# Shaping a nanobody against a Sphingopyxis lipoprotein-related protein

An arginine sits in a loop of our target, the lipoprotein-related protein from Sphingopyxis, offering a positive charge, a long stem to pack against and a backbone that can form hydrogen bonds. What should a nanobody place around it?

Target sequence: MVRMLALGLSALALSACATTGEAENQQFTVSGSIAYRERIALPPTAQIEVRLDDVSLADAPSRTIARQAFGADGRQVPIDFLLRFDRRQIDPRHSYAVSARITGDDGKLMFITDTRNSVDFEGVSEVAMGTLNLVMVR

Starting nanobody: QLQLVESGGGLVQAGGSMRLSCAASGSVGDYLHGWHRQAPGKQRELVAAIDYGDTYYDDSVKGRFTISRDNTKNTVYLQMNSLKVEDTAVYYCARLNLKGGYAEYYWGQGTQVTVSS

Folding the sequences together gives this model.
């Protein structure tokens, strides 16, 4: 009566490797950390958002390419980030920048990047930004 | 030195609309700008901000207010729709500059917005 389950035990676990390789070849990454100079500890529940945007049109809203949102979880700056996205979203004629925000547990903005942190993808699929500087918003 | 001059405030009925302007004496496109407000007896609070790549809104105004800028006129705007009595305040335009690794705020003189029921 249960002989049909035995046919399902023939494990064919050969497909996973090919899928992983193709995904990595089509991926761009942007990494770095965020920090600020103000001597203010983050609330443990602070929320962090890091974004890569197409900023080619100065007078129009930017278009978000990639986004990482996560809790501080009791950490203090510097705090690392990693953006992963499809390389087909990048037009080499366009301008791209990374920005970051920190909001408190009351939902109010605490910190934001204060300047353009431009990203150049020319000839590379992995970009390390170093440390993005944030400033306190009051 | 940078100068920020707000205009466009005044009296408006609840449910109405108003646009505030902040004229800067220099470029606005590469800087963080914000609109803050201070109601009587309250602390100044950030209402909206526009940075290099995006905009930011306090939850109390999200969906009703829109910050924007016009780089050709060196002006930052706050469009305020569906105004409520609770929006009554002096509204300040601000720019945040980095100077030697420290944040420095530049403030306008403010413009009064009064929303009547």

All structures and outcomes here come from comparing computed models, with nothing measured. Numbering is sequential along each chain, which makes our arginine Arg116. Mutations are always in the nanobody, and the starting design is our first lead.

## Aspartate 30 to isoleucine, tyrosine 105 to threonine

Problem: What do these branched side chains do in CDR1 and CDR3?

Solution: Predicted affinity falls sharply. Isoleucine cannot keep Asp30's salt bridge to target Arg116, and threonine probably cannot reach target Arg138 as Tyr105 does. The mutant has no reliable pose, so both explanations are inferences.

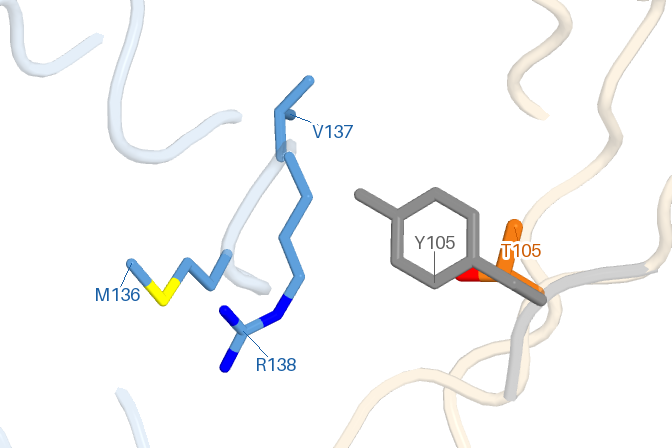
Tyrosine 105 to threonine, overlaid on the earlier pose near target Val137 and Arg138, with the old side chain gray, the new orange and target residues blue. Only one of the repeated predictions is pictured each time, with dashes for its possible hydrogen bonds; the text follows the consensus of the predictions, so the two can differ.

## Aspartate 51 to tyrosine, aspartate 54 to tryptophan, tyrosine 105 to glutamine

Problem: Suppose CDR2 gains aromatic rings while CDR3 gives one up?

Solution: The mutant is predicted to bind more weakly. Its placement is uncertain, but tryptophan cannot reproduce Asp54's salt bridges to target Arg51 and Arg101, which may contribute.

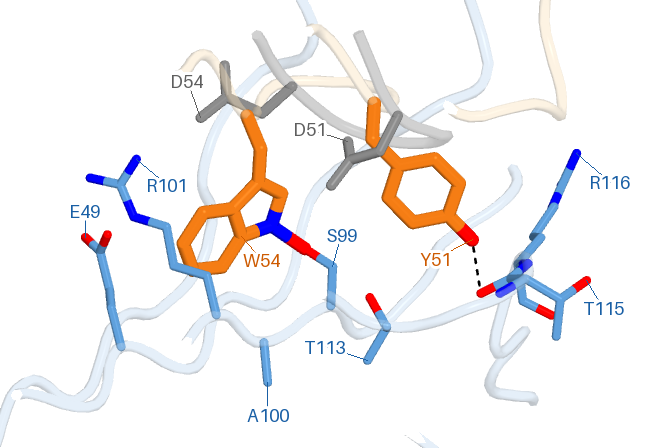
Aspartate 54 to tryptophan and aspartate 51 to tyrosine, near target Arg101 and Thr115.

## Tyrosine 52 to aspartate, aspartate 54 to methionine, tyrosine 105 to isoleucine

Problem: What if a negative charge moves along CDR2 as CDR3 loses a ring?

Solution: This is inferior by the score. No dependable pose emerges, although the mutations remove side chains that meet target Arg116, Arg51, Arg101 and Arg138 in the current lead.

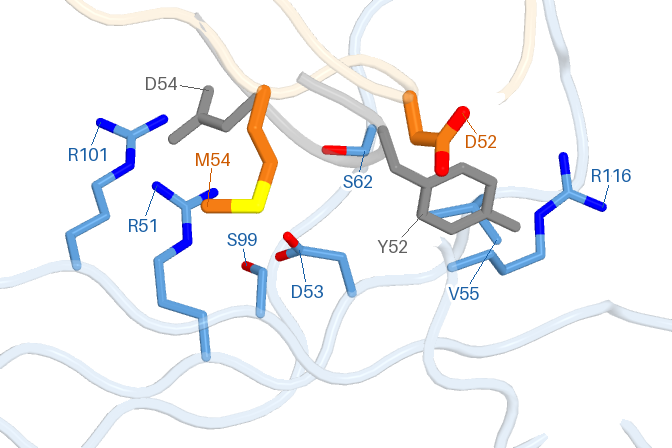
Tyrosine 52 to aspartate and aspartate 54 to methionine, overlaid on the earlier pose near target Arg51, Arg101 and Arg116.

## Leucine 96 to tryptophan, tyrosine 105 to methionine

Problem: How does redistributing bulk within CDR3 play out?

Solution: Predicted affinity hardly moves, and the current lead stays. Trp96 retains contact with target Val135, adds Val137 and hydrogen-bonds to the Met136 backbone. Met105 gives up tyrosine's hold on target Arg138, so gains and losses may cancel.

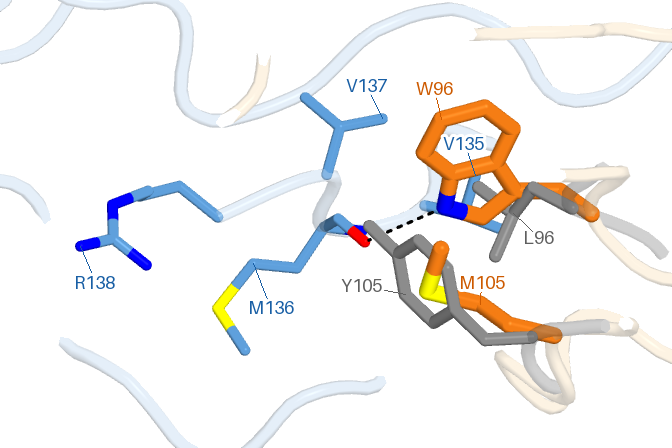
Leucine 96 to tryptophan and tyrosine 105 to methionine, beside target Val135 through Arg138.

## Aspartate 51 to leucine, asparagine 97 to alanine, tyrosine 102 to glutamate

Problem: What follows when CDR2 loses an acid and CDR3 gains one?

Solution: Predicted affinity rises greatly, making this the current lead. Asp51 lies against target Ile112, whereas Leu51 rests on target Thr113 and Thr115. Ala97 and Glu102 only graze the target, while the binder's Asp30 adds packing and a backbone hydrogen bond with target Arg116. Leucine may avoid the cost of burying an unpaired charge, but no mutation is tested alone.

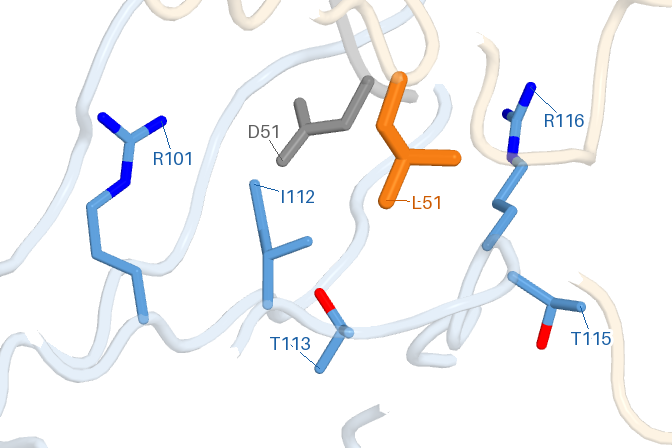
Aspartate 51 to leucine, among target Ile112, Thr113 and Thr115.

## Aspartate 30 to proline, tyrosine 56 to glutamine, tyrosine 105 to valine

Problem: How does the new lead respond to mutations in all three loops?

Solution: It is predicted to bind far more weakly. Gln56 keeps contact with target Leu109 and adds a hydrogen bond to Arg101, but the binder's Pro30 and Val105 find no lasting partner. Proline has neither a charge nor a backbone amide hydrogen, plausibly explaining the lost grip on target Arg116.

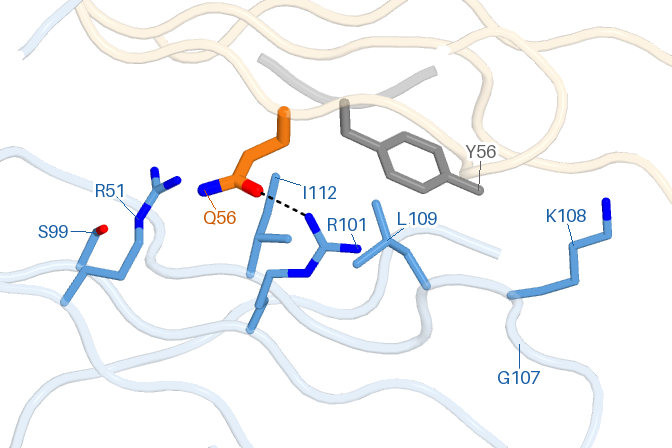
Tyrosine 56 to glutamine, near target Arg101 and Leu109.

## Leucine 96 to glutamine, tyrosine 105 to isoleucine

Problem: What if a polar group changes places within CDR3?

Solution: The two designs are level by the score, so neither mutation is kept. Gln96 still touches target Val137 and hydrogen-bonds to the Met136 backbone, perhaps replacing the bond lost with the binder's Tyr105.

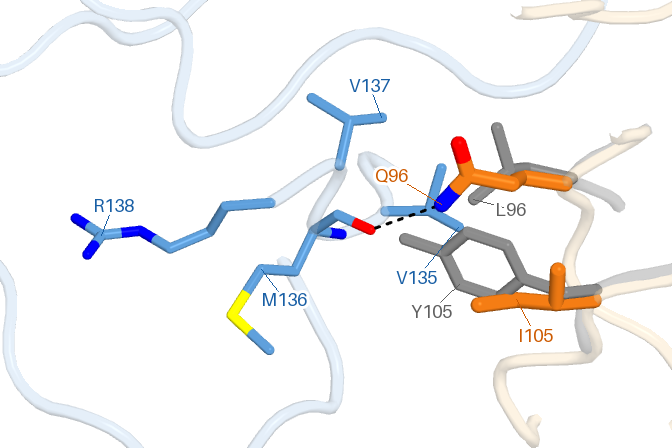
Leucine 96 to glutamine and tyrosine 105 to isoleucine, beside target Met136 and Val137.

## Tyrosine 52 to leucine

Problem: What comes of trading this CDR2 ring for a smaller hydrophobe?

Solution: Predicted affinity is essentially unchanged, and tyrosine stays. Leu52 gives up target Ser62, Ala97 and a hydrogen bond to Ser99, but still leans on target Val55 and Arg116. That packing appears sufficient.

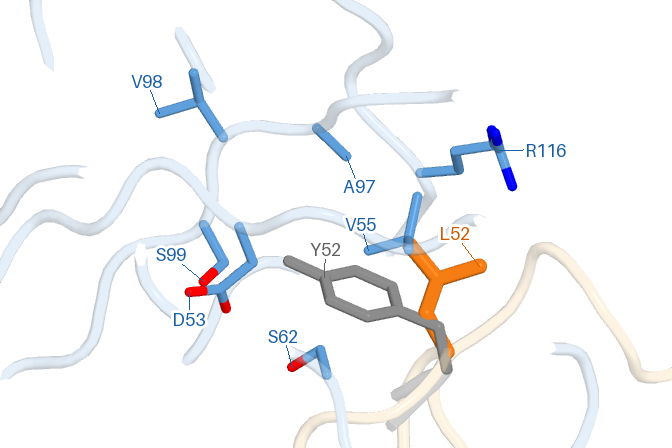
Tyrosine 52 to leucine, among target Val55, Ser99 and Arg116.

## Aspartate 30 to threonine, glycine 53 to valine, leucine 96 to isoleucine

Problem: Suppose each loop receives a side chain branched near the backbone?

Solution: Predicted binding holds about steady, leaving the current lead in place. Thr30 trades target Arg116 for a backbone hydrogen bond to Thr115. Val53 packs against target Pro61 and Ser62, and Ile96 adds target Val135, possibly compensating for the missing salt bridge.

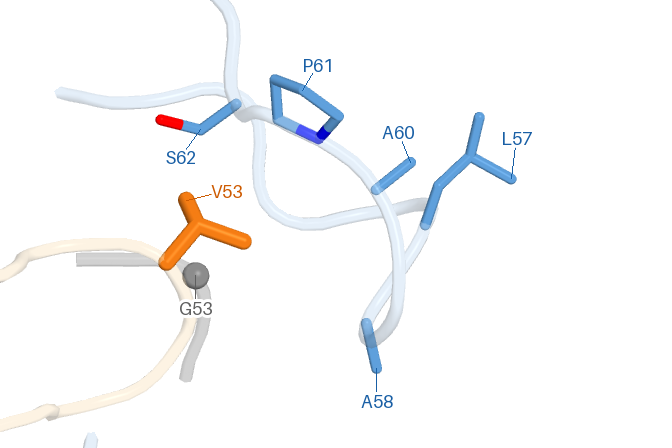
Glycine 53 to valine, near target Pro61 and Ser62.

## Aspartate 30 to asparagine, leucine 32 to isoleucine, tyrosine 105 to phenylalanine

Problem: How do close chemical relatives fare in CDR1 and CDR3?

Solution: They are far inferior by the score. Neutral Asn30 only brushes target Arg116, and Ile32 keeps its packing but loses the backbone hydrogen bond with target Asp114. Phe105 swaps a hydrogen bond to target Met136 for packing on Val137 and Arg138. Similar shapes need not preserve polar contacts.

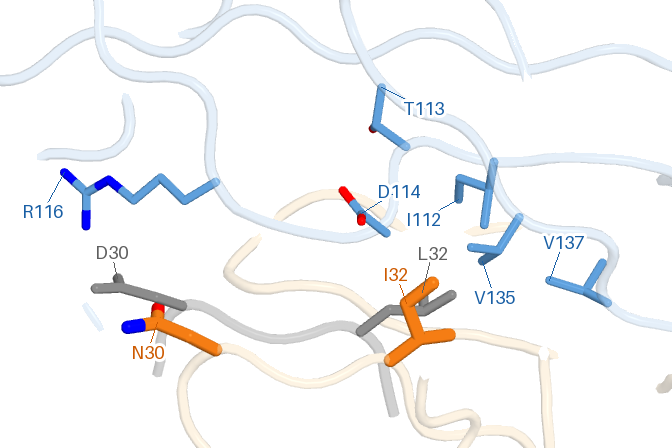
Leucine 32 to isoleucine and aspartate 30 to asparagine, near target Ile112, Asp114 and Arg116.

## Aspartate 30 to phenylalanine, glycine 53 to arginine, tyrosine 56 to serine

Problem: What about changing size and charge across CDR1 and CDR2?

Solution: Predicted affinity drops steeply. With no trustworthy pose, contacts cannot tell us why, though a more positive binder may suit this arginine-rich surface poorly.

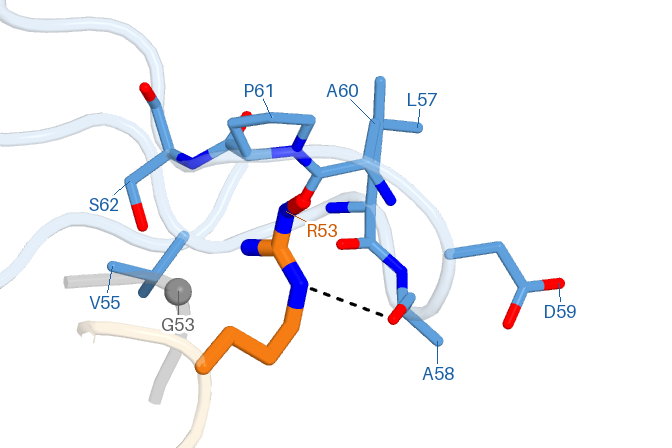
Glycine 53 to arginine, near target Asp59, Pro61 and Ser62.

## Leucine 96 to isoleucine

Problem: What does this CDR3 mutation do by itself?

Solution: The mutant is predicted to bind more tightly and becomes the current lead. Leu96 touches target Val137, while Ile96 spans both that residue and target Val135. Nearby, the binder's Leu98 gains packing on target Asp114 and Leu134. Moving the branch seems to improve the hydrophobic fit, even as Tyr105 loses its bond to target Met136.

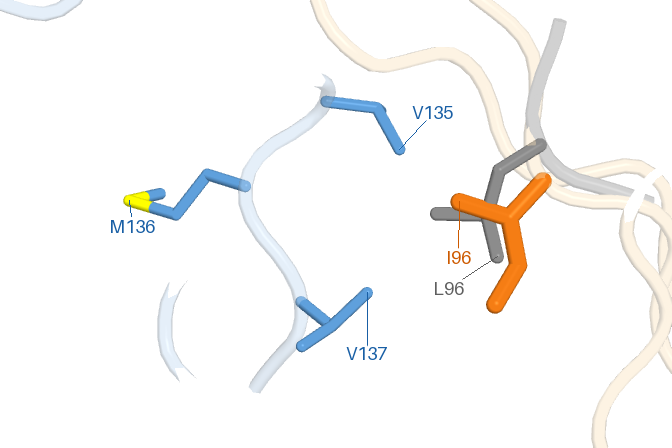
Leucine 96 to isoleucine, beside target Val135 and Val137.

## Leucine 32 to glycine, alanine 97 to aspartate, leucine 98 to phenylalanine

Problem: What if CDR1 sheds a side chain while CDR3 gains bulk and charge?

Solution: Much weaker binding is predicted, and the pose shifts. Gly32 loses target Ile112 and Asp114, and Asp97 finds no steady partner. Phe98 reaches target Val137 but abandons Asn133, Leu134 and the hydrogen bond to Asp114. The two leucines may help seat the binder.

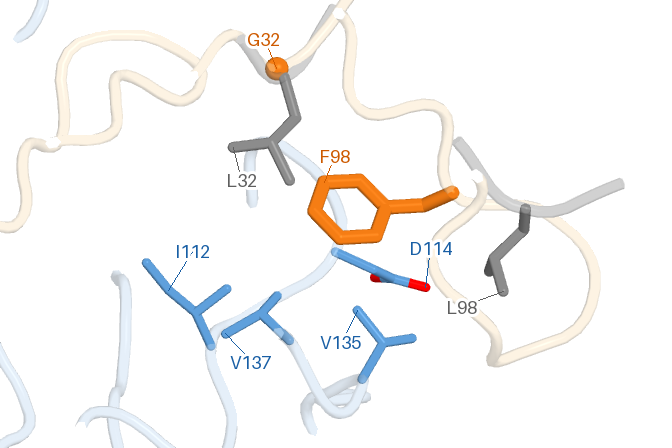
Leucine 98 to phenylalanine and leucine 32 to glycine, with the old binder overlaid on the new pose near target Ile112, Asp114 and Val135.

## Aspartate 30 to glutamine, leucine 98 to tyrosine

Problem: How do longer, uncharged polar residues fare in CDR1 and CDR3?

Solution: Predicted affinity falls a long way. Gln30 merely skims target Arg116. Tyr98 hydrogen-bonds to target Arg37 but stops packing on Asp114, Asn133 and Leu134. Either loss could be responsible.

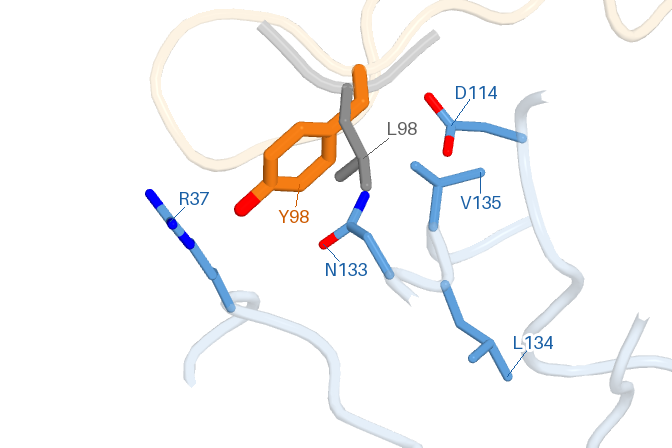
Leucine 98 to tyrosine, near target Arg37, Asp114 and Val135.

## Alanine 103 to lysine

Problem: What does a positive charge do here in CDR3?

Solution: Predicted affinity falls. Ala103 makes only glancing contact, whereas Lys103 forms a salt bridge with target Glu38, packs on Val135 and bonds to the Met136 backbone. However, the binder's Leu51, Leu98 and Tyr105 lose contacts, which may outweigh those gains.

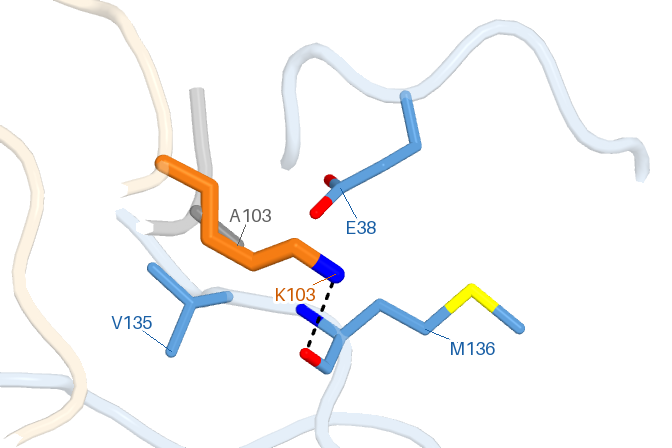
Alanine 103 to lysine, beside target Glu38, Val135 and Met136.

## Leucine 32 to isoleucine, tyrosine 52 to tryptophan, aspartate 54 to glutamine

Problem: Suppose a CDR1 isomer accompanies a larger ring and a neutral amide in CDR2?

Solution: By the score, the result is greatly inferior. Ile32 again lacks the backbone bond with target Asp114, and Trp52 retains only target Arg116. Gln54 replaces salt bridges to target Arg51 and Arg101 with hydrogen bonds to Asp53 and Ser99, probably a poor exchange.

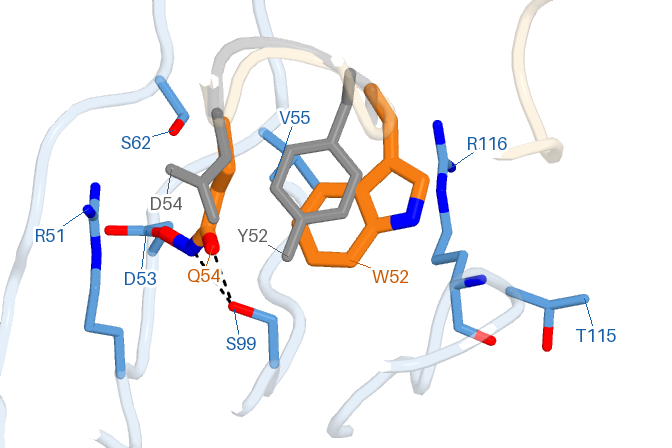
Aspartate 54 to glutamine and tyrosine 52 to tryptophan, near target Asp53, Ser99 and Arg116.

## Threonine 55 to tyrosine

Problem: What happens with a ring at this CDR2 position?

Solution: Predicted affinity barely changes, so the current lead stands. Tyr55 adds packing on target Pro61 and keeps the hydrogen bond to target Arg101, which uses the binder's backbone and so may tolerate different side chains.

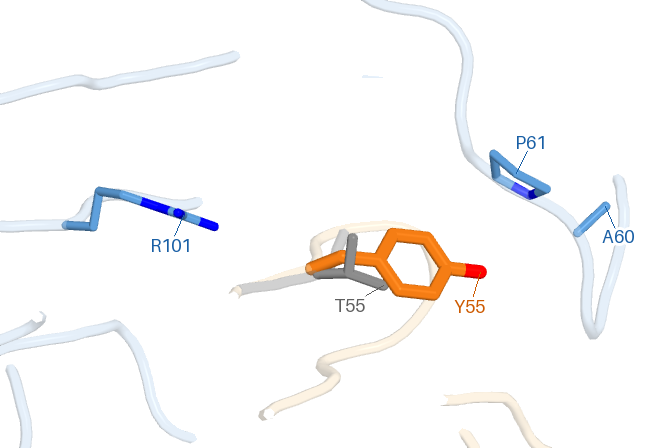
Threonine 55 to tyrosine, near target Pro61 and Arg101.

## Tyrosine 52 to leucine, threonine 55 to isoleucine

Problem: What if two hydroxyl-bearing CDR2 residues become aliphatic?

Solution: The mutant is superior by the score and takes over as the current lead. Leu52 keeps target Val55 and Arg116 while releasing Ala97 and Ser99. Ile55 preserves the backbone bond to target Arg101, and Tyr56 gains packing on target Lys108. These contacts do not clearly explain the gain. Leu52 alone is neutral in an earlier lead, so Ile55 or the combination may matter.

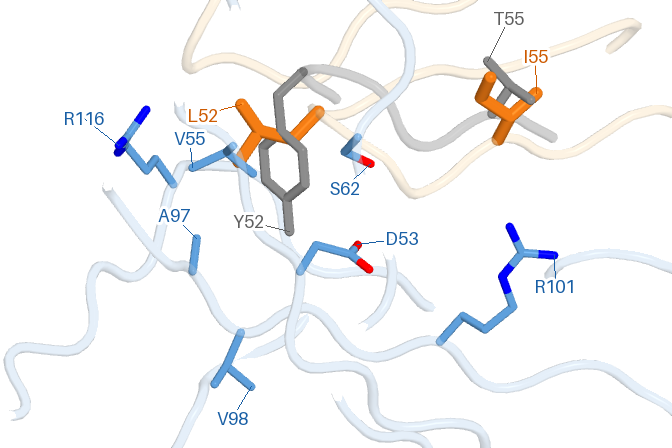
Tyrosine 52 to leucine and threonine 55 to isoleucine, near target Val55, Arg101 and Arg116.

## What does this target want?

That last mutant is the best overall and is predicted to bind far more tightly than the start. It carries Leu51, Leu52, Ile55, Ile96, Ala97 and Glu102.

Final sequence: QLQLVESGGGLVQAGGSMRLSCAASGSVGDYLHGWHRQAPGKQRELVAAILLGDIYYDDSVKGRFTISRDNTKNTVYLQMNSLKVEDTAVYYCARIALKGGEAEYYWGQGTQVTVSS

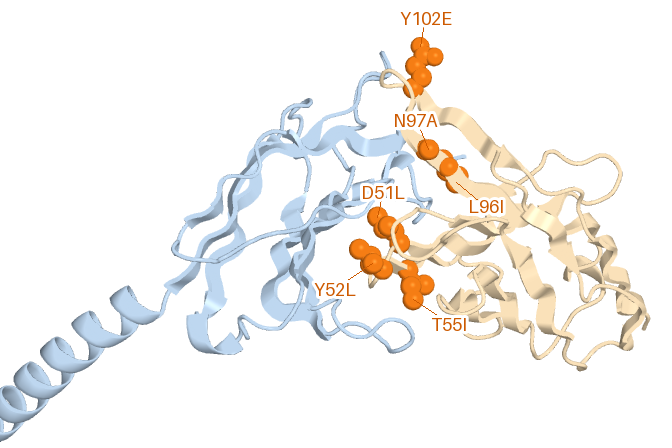
The final complex, with the target pale blue, the binder pale orange and side chains that differ from the start as orange spheres.

The predictions favor acids facing the target's positive residues: binder Asp30 with Arg116, Asp54 with Arg101 and Asp58 with Lys108. Around them, they favor medium-sized aliphatic side chains. Leu32 and Leu51 cover target Ile112 through Thr115, Leu52 meets target Val55 and Arg116, and Ile96 and Leu98 lie along the target stretch from Asn133 to Val137. Backbone hydrogen bonds from Leu32 and Leu98 to target Asp114, and from Ile55 to target Arg101, accompany this packing.

They disfavor lysine at binder position 103 and, less certainly because the mutations come in groups, replacing Leu32, Asp54 or Leu98. Asp30 also looks worth keeping: every mutant lacking it is far inferior by the score, except the one combining Thr30 with Val53 and Ile96.